# Nanobody variants against a DUF3572 domain-containing protein

The target was a DUF3572 domain-containing protein from Methylosinus.

Target sequence: MKIDEMKIEKTRHRLGGEKRAAAPSKSDARSIALRSLVFLAADDDRMGRFLALTGVDPGDIRALMGEEGFQIALLAHICGDEPLLIDFASGENISPESVVAALAALSGPIMD

Starting nanobody, numbered sequentially along the chain: QLQLVESGGGLVQPGGSLRLSCEASGFTLSGGLTAWYRQAPGKQRELVAFILGPSLIYYADSVKGRFTISRDNAKNTVYLQMNSLRPEDTAIYYCAKLDILDDGGLEDYWGKGTPVTVSS

Predicted starting complex, target first:
Amino acid sequence: MKIDEMKIEKTRHRLGGEKRAAAPSKSDARSIALRSLVFLAADDDRMGRFLALTGVDPGDIRALMGEEGFQIALLAHICGDEPLLIDFASGENISPESVVAALAALSGPIMD
Amino acid sequence: QLQLVESGGGLVQPGGSLRLSCEASGFTLSGGLTAWYRQAPGKQRELVAFILGPSLIYYADSVKGRFTISRDNAKNTVYLQMNSLRPEDTAIYYCAKLDILDDGGLEDYWGKGTPVTVSS
Repeated sequence: MKIDEMKIEKTRHRLGGEKRAAAPSKSDARSIALRSLVFLAADDDRMGRFLALTGVDPGDIRALMGEEGFQIALLAHICGDEPLLIDFASGENISPESVVAALAALSGPIMD
Repeated sequence: QLQLVESGGGLVQPGGSLRLSCEASGFTLSGGLTAWYRQAPGKQRELVAFILGPSLIYYADSVKGRFTISRDNAKNTVYLQMNSLRPEDTAIYYCAKLDILDDGGLEDYWGKGTPVTVSS
């Protein structure tokens, strides 16, 4: 609208490790979910499995990144694979429980 | 001030090559998703290629094998090498960067586009 510099303010923040264990805000949870996409993309086998299991077309990824359902799908995929969850959490320097809490924050009730 | 500036477009004969550049200024850089789109007159804008994170590269079927996306993080620049150009590649080509923000927001930064004409 009238502000051309708002991007700078937002890029200086990163996910805090442990203000309150396992209780991220919804905005933190969305950021965790989107960072998990970058994590999956770093390994062709991991990304391929995600795409195959969810049916997501790689060409749609850009449009889907803003969709909460896609963010939930990312975290649900990772949380459903314990070795994957541990590796992701370690790389982000957060606990696996924080990632599970992020999924809960986005989806509300526990999803099966 | 945050900008993406495309360059390298122009007029080229079928079978020719062009290299498009997209230089970002006012923000970093590596990571996230950077894409090339194109829009021909009367058609919807379509994804051509993207690079996501350190290694995921995607090409639309119509350009696979002919176009190559790459990134130079030191120059804060993404490239699209376009070989074996065809008249149907004629379009305005746009660079776009999608940033993942700490608050979970997404911000799109689009260039103004660089025209490519492949004359038959």

All structures and changes in binding described here were predicted, and none was measured.

## Leucine 33 to tyrosine

Changing leucine 33 to tyrosine in the binder's CDR1 gave a variant that far outperformed the starting design in silico. Leu33 had rested against target Arg62, whereas Tyr33 reached both Arg62 and Met65. Binder Leu106 also came into contact with Arg62. An aromatic ring offers a broad face to arginine's flat guanidinium group, which may explain the gain. The variant became the parent sequence.

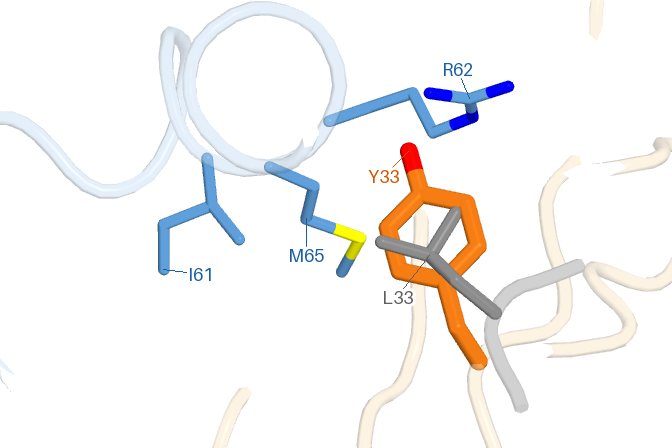
Leucine 33 to tyrosine, with the old side chain in gray, the new one in orange, and target Ile61, Arg62 and Met65 in blue. The close-ups each come from a single predicted structure, whose polar contacts are dashed; the text follows the consensus of the predictions, so the two can differ.

## Leucine 98 to threonine

With leucine 98 changed to threonine in CDR3, the design outperformed the parent sequence in silico. Leu98 had lain against target Arg62 and Met65. Thr98 gave up Met65 but stayed against Arg62 and formed a hydrogen bond to it, while binder Tyr33 also lost its Met65 contact. A small hydroxyl-bearing side chain apparently suited the space beside the arginine better than a hydrocarbon did. The edit was kept.

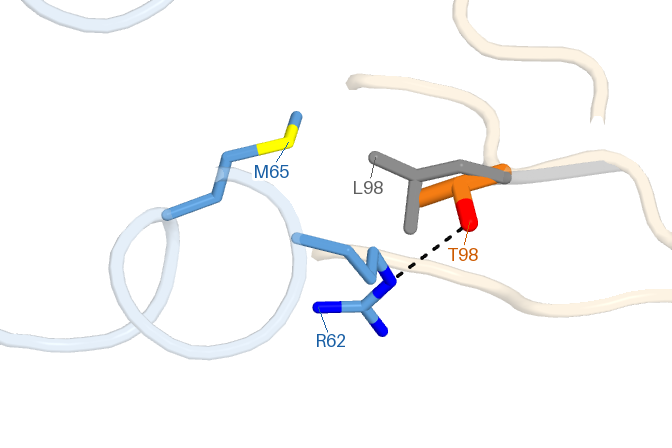
Leucine 98 to threonine beside target Arg62 and Met65, with the old binder superimposed on the new pose.

## Serine 30 to alanine and tyrosine 33 to leucine

This round combined serine 30 to alanine with tyrosine 33 to leucine, both in CDR1, and underperformed the parent sequence in silico. Position 30 had no stable contact with the target in either form, and Leu33 met target Arg62 as Tyr33 had, so the contacts alone did not explain the loss. The earlier comparison at position 33 pointed to removal of the ring as the likelier cause, although Ala30 was not tested alone. Neither edit was retained.

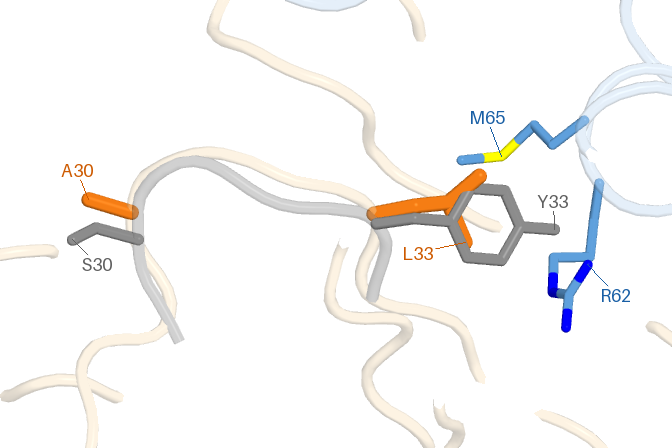
Tyrosine 33 to leucine and serine 30 to alanine, shown with target Arg62 and Met65.

## Tyrosine 109 to glycine

Tyrosine 109 to glycine, in CDR3, left the design about level with the parent sequence in silico. Neither residue engaged the target consistently, so removing the ring probably cost the interface little. Tyr109 stayed.

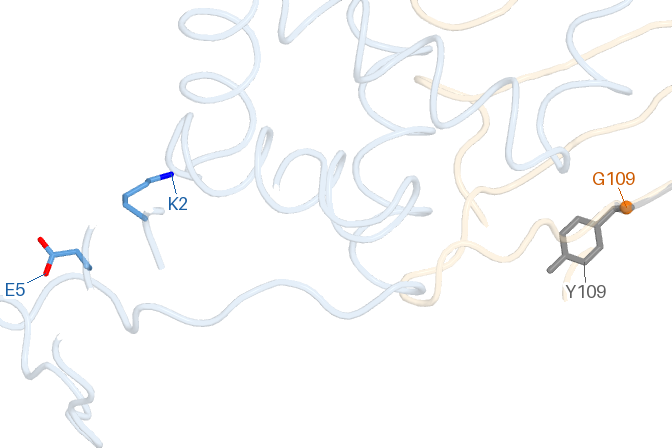
Tyrosine 109 to glycine, shown with target Lys2 and Glu5.

## Tyrosine 109 to aspartate

A variant carrying tyrosine 109 to aspartate roughly matched the parent sequence in silico. Like the tyrosine, the aspartate found no lasting partner on the target. Tolerance of a ring, a negative charge or no side chain suggested that this position contributed little to predicted binding. The edit was not adopted.

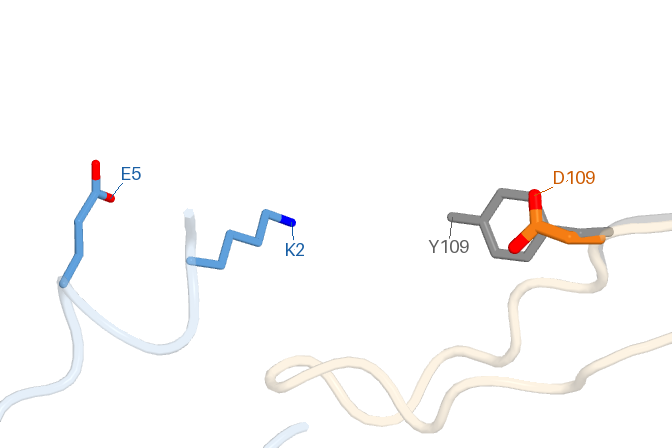
Tyrosine 109 to aspartate, shown with target Lys2 and Glu5.

## Aspartate 102 to tyrosine

Changing aspartate 102 to tyrosine in CDR3 made no appreciable difference in silico. Asp102 had formed a salt bridge with target Arg35 in the starting design, but in the parent sequence it only grazed target Ser27 and Ser31. Tyr102 brushed the same serines and Arg35. With the bridge already absent, the edit seemed to exchange one marginal contact for another, and Asp102 remained.

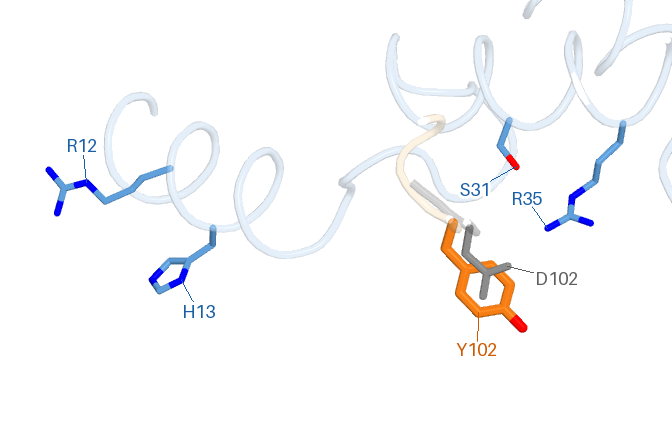
Aspartate 102 to tyrosine, shown with target Arg12, His13, Ser31 and Arg35.

## Serine 55 to arginine and leucine 56 to tryptophan

Together, serine 55 to arginine and leucine 56 to tryptophan in CDR2 outperformed the parent sequence in silico. Ser55 had formed a hydrogen bond to the backbone of target Ala41. Arg55 instead leaned on target Ala42 and made a salt bridge with Asp44. Trp56 preserved the leucine's contacts with target Ala41 and Met47 and extended to Leu51 and Pro58.

Either the charge pair or the wider coverage of nonpolar surface could have produced the gain, and this round could not separate them. Both edits were carried forward.

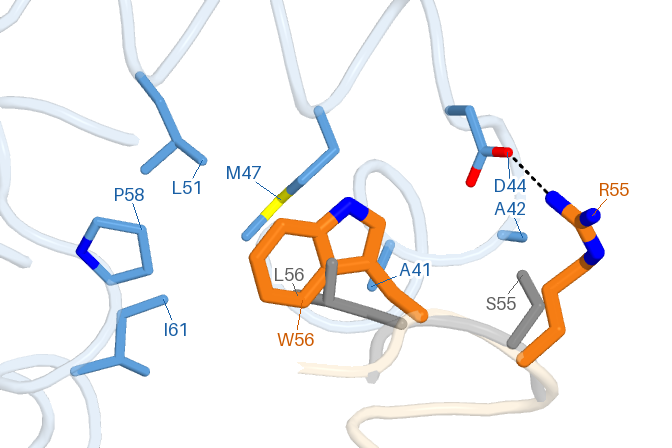
Serine 55 to arginine and leucine 56 to tryptophan, with target Ala41, Ala42, Asp44, Met47, Leu51, Pro58 and Ile61.

## Arginine 55 to valine

Arginine 55 to valine performed on a par with the parent sequence in silico. Val55 held the contact with target Ala42 but could not form the salt bridge to Asp44, which binder Trp56 now touched. The bridge therefore appeared dispensable. That made Trp56 the more plausible source of the preceding gain, although the Ala42 contact shared by arginine and valine might also have helped. The parent sequence kept Arg55.

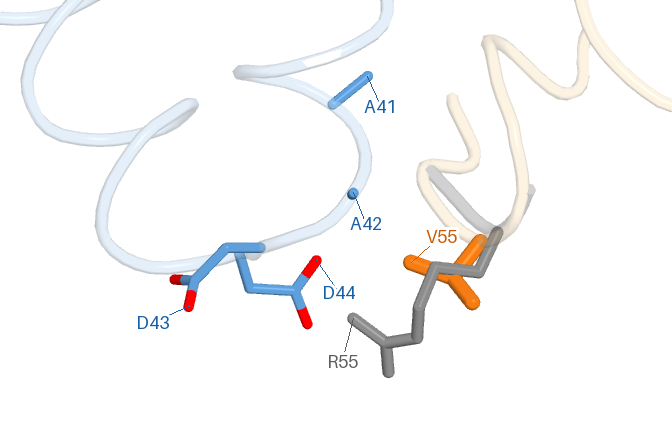
Arginine 55 to valine, shown with target Ala41, Ala42, Asp43 and Asp44.

## Leucine 106 to lysine

After leucine 106 was changed to lysine in CDR3, the design underperformed the parent sequence by a wide margin in silico. Leu106 had nestled against target Leu34, Arg62 and Met65. Lys106 lay against Met65 and Gly66 and brought its positive charge close to Arg62. Elsewhere, binder Phe50, Thr98 and Ile100 lost their packing against target Ile61, Arg62 and Met65, respectively, although binder Tyr33 regained Met65. Charge repulsion and poorer nonpolar packing probably both contributed, and the edit was discarded.

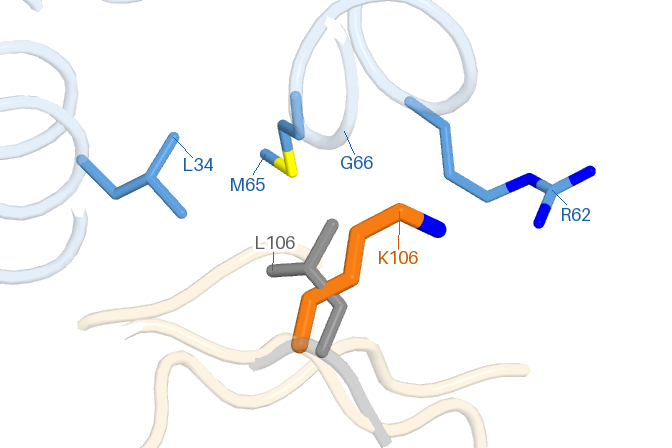
Leucine 106 to lysine, shown with target Leu34, Arg62, Met65 and Gly66.

## Threonine 98 to arginine

Threonine 98 to arginine greatly underperformed the parent sequence in silico. Where Thr98 had offered target Arg62 a neutral hydrogen-bonding partner, Arg98 placed a like charge beside it. The longer side chain did bond to the Arg62 backbone and contact both Arg62 and Met65, while binder Tyr37 and Trp56 picked up target Arg62 and Asp44, respectively. These additions apparently could not offset the charge or bulk of arginine at this site. Thr98 was retained.

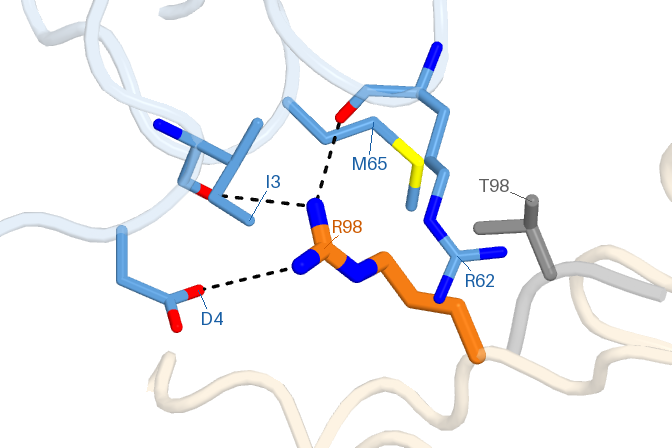
Threonine 98 to arginine, shown with target Ile3, Asp4, Arg62 and Met65.

## Threonine 98 to glutamine and leucine 106 to threonine

Pairing threonine 98 to glutamine with leucine 106 to threonine produced a design that fell far short of the parent sequence in silico. Gln98 lost the hydrogen bond to target Arg62 and only skimmed Arg62 and Met65. Thr106 kept target Met65 but no longer reached Leu34 or Arg62. Binder Ile100 also lost Met65, while Tyr33 gained it.

Neither edit added a charge, so a poorer fit in this region seemed sufficient to weaken predicted binding. The share of each edit was unresolved, and both were dropped.

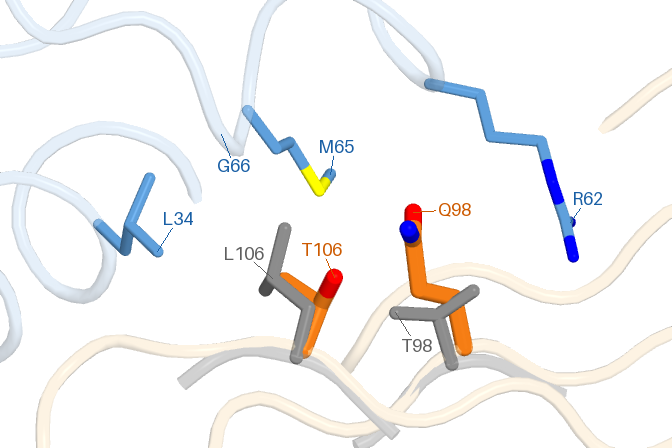
Threonine 98 to glutamine and leucine 106 to threonine, with target Leu34, Arg62, Met65 and Gly66.

## Leucine 52 to phenylalanine and aspartate 103 to tyrosine

Leucine 52 to phenylalanine in CDR2, combined with aspartate 103 to tyrosine in CDR3, heavily underperformed the parent sequence in silico. Leu52 had contacted target Leu37, Ala41 and Ile61. Phe52 exchanged Ile61 for Val38, and binder Trp56 took up contact with Ile61. Position 103 remained peripheral, with aspartate lightly touching target Ser27 and Arg30 and tyrosine also brushing Ser31.

The rigid ring at position 52 may have fitted between the target helices less well than leucine, but an effect of Tyr103 could not be excluded. Neither edit was kept.

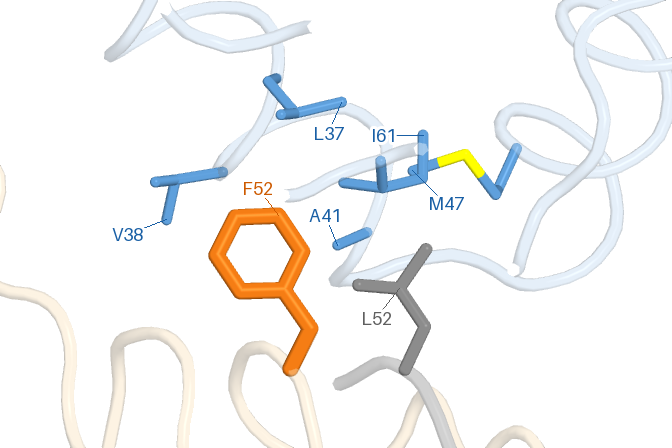
Leucine 52 to phenylalanine, shown with target Leu37, Val38, Ala41, Met47 and Ile61.

## Aspartate 108 to glutamate

In silico, aspartate 108 to glutamate in CDR3 was comparable to the parent sequence. Glu108 preserved the salt bridge that Asp108 made with target Arg62 and also rested against that residue. The pairing appeared to accommodate an extra methylene group without benefiting from it. Asp108 stayed in place.

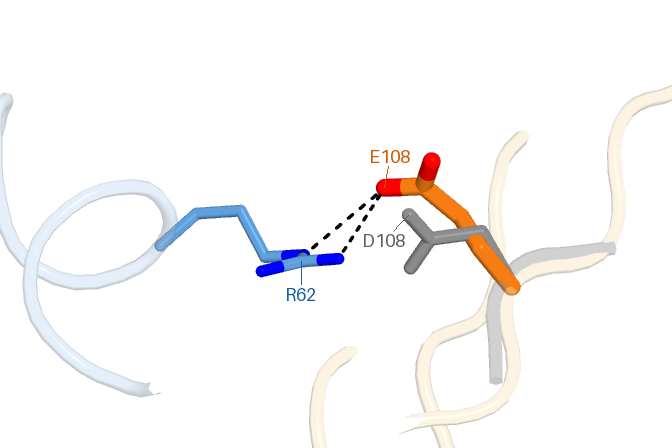
Aspartate 108 to glutamate, shown with target Arg62.

## Aspartate 108 to tyrosine

The variant with aspartate 108 changed to tyrosine far underperformed the parent sequence in silico. Tyr108 lay against target Arg62, but the salt bridge was gone, as was the packing of binder Thr98 against that arginine. New contacts did not compensate: binder Tyr37 met Arg62, binder Lys97 made a backbone hydrogen bond with it, and binder Trp56 reached target Asp44. Since glutamate had been tolerated, the negative charge was probably the important feature here. The edit was rejected.

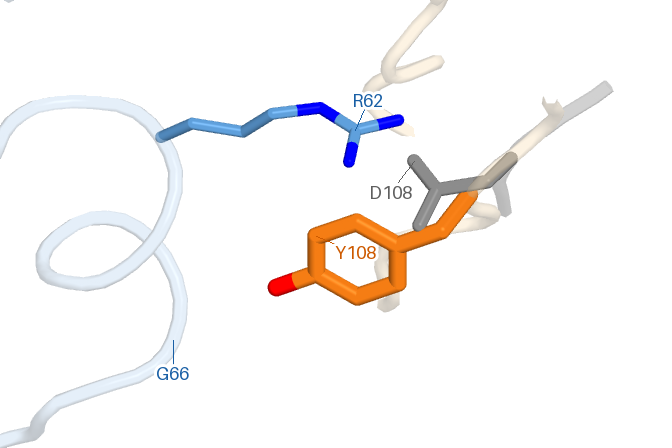
Aspartate 108 to tyrosine, shown with target Arg62 and Gly66.

## Aspartate 103 to asparagine

Aspartate 103 to asparagine left performance essentially unchanged in silico. Asp103 had made only glancing contact with target Ser27 and Arg30, whereas Asn103 formed a backbone hydrogen bond with Ser27. Such bonds at the edge of an interface compete with water, which may be why this one brought no evident benefit. The edit was not carried forward.

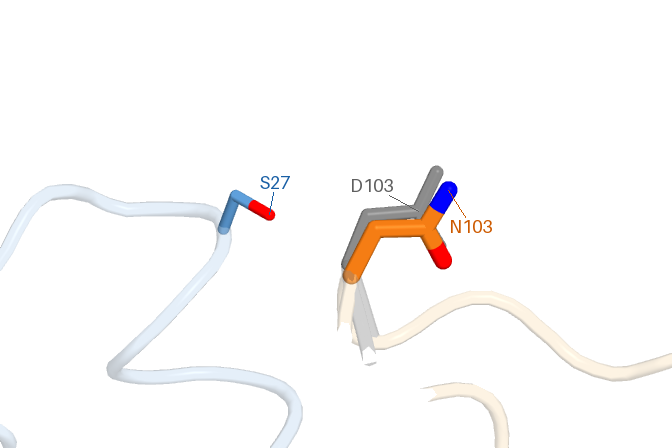
Aspartate 103 to asparagine, shown with target Ser27.

## Glycine 53 to methionine

With glycine 53 changed to methionine in CDR2, the design underperformed the parent sequence in silico. Gly53 had scarcely reached target Val38, and Met53 only grazed Val38 and Ala41, so the contacts gave no clear explanation. Glycine may have allowed a loop conformation less accessible to methionine. Gly53 was kept.

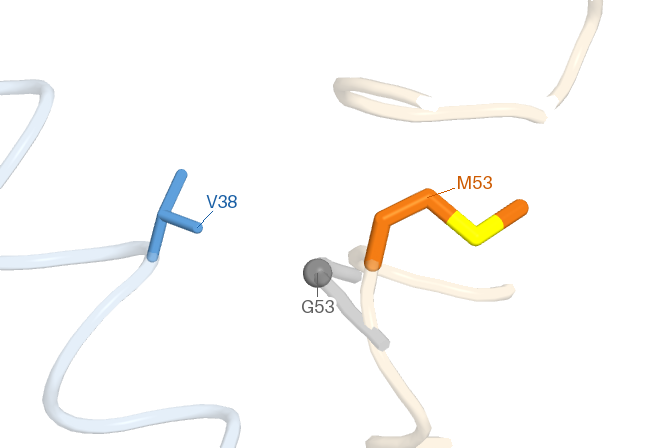
Glycine 53 to methionine, shown with target Val38.

## The resulting design

The best design of the series carried leucine 33 to tyrosine, serine 55 to arginine, leucine 56 to tryptophan and leucine 98 to threonine. It far outperformed the starting design in silico, and its interface was predicted with confidence.

Final sequence: QLQLVESGGGLVQPGGSLRLSCEASGFTLSGGYTAWYRQAPGKQRELVAFILGPRWIYYADSVKGRFTISRDNAKNTVYLQMNSLRPEDTAIYYCAKTDILDDGGLEDYWGKGTPVTVSS

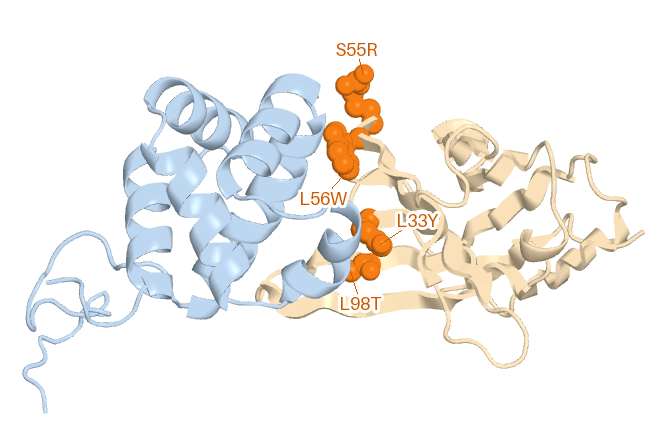
The whole final complex, with the target in pale blue, the binder in pale orange, and side chains that differ from the start as orange spheres.

## What the predictions favored

The predictions favored a binder that surrounded target Arg62 with complementary side chains: an aromatic ring at position 33, a small hydrogen-bonding threonine at 98, and either acidic residue at 108. Beside them, binder Leu106 and Ile100 covered the nonpolar surface of target Leu34 and Met65.

In CDR2, the favored arrangement had leucine at 52 against target Leu37, Ala41 and Ile61, glycine at 53, and probably a large aromatic residue at 56 spanning target Ala41, Met47, Leu51 and Pro58. Binder Phe50, Pro54 and Tyr58, along with framework Leu47, completed this surface but were not varied. Binder positions 55, 102, 103 and 109 tolerated the single edits tried.

The predictions disfavored a positive charge at binder position 98 or 106, loss of the acid at 108, and methionine in place of Gly53. They also disfavored Gln98 with Thr106, and Phe52 with Tyr103, each tested only as a pair. Around target Arg62, matching charge and side-chain size appeared to matter more than adding contacts.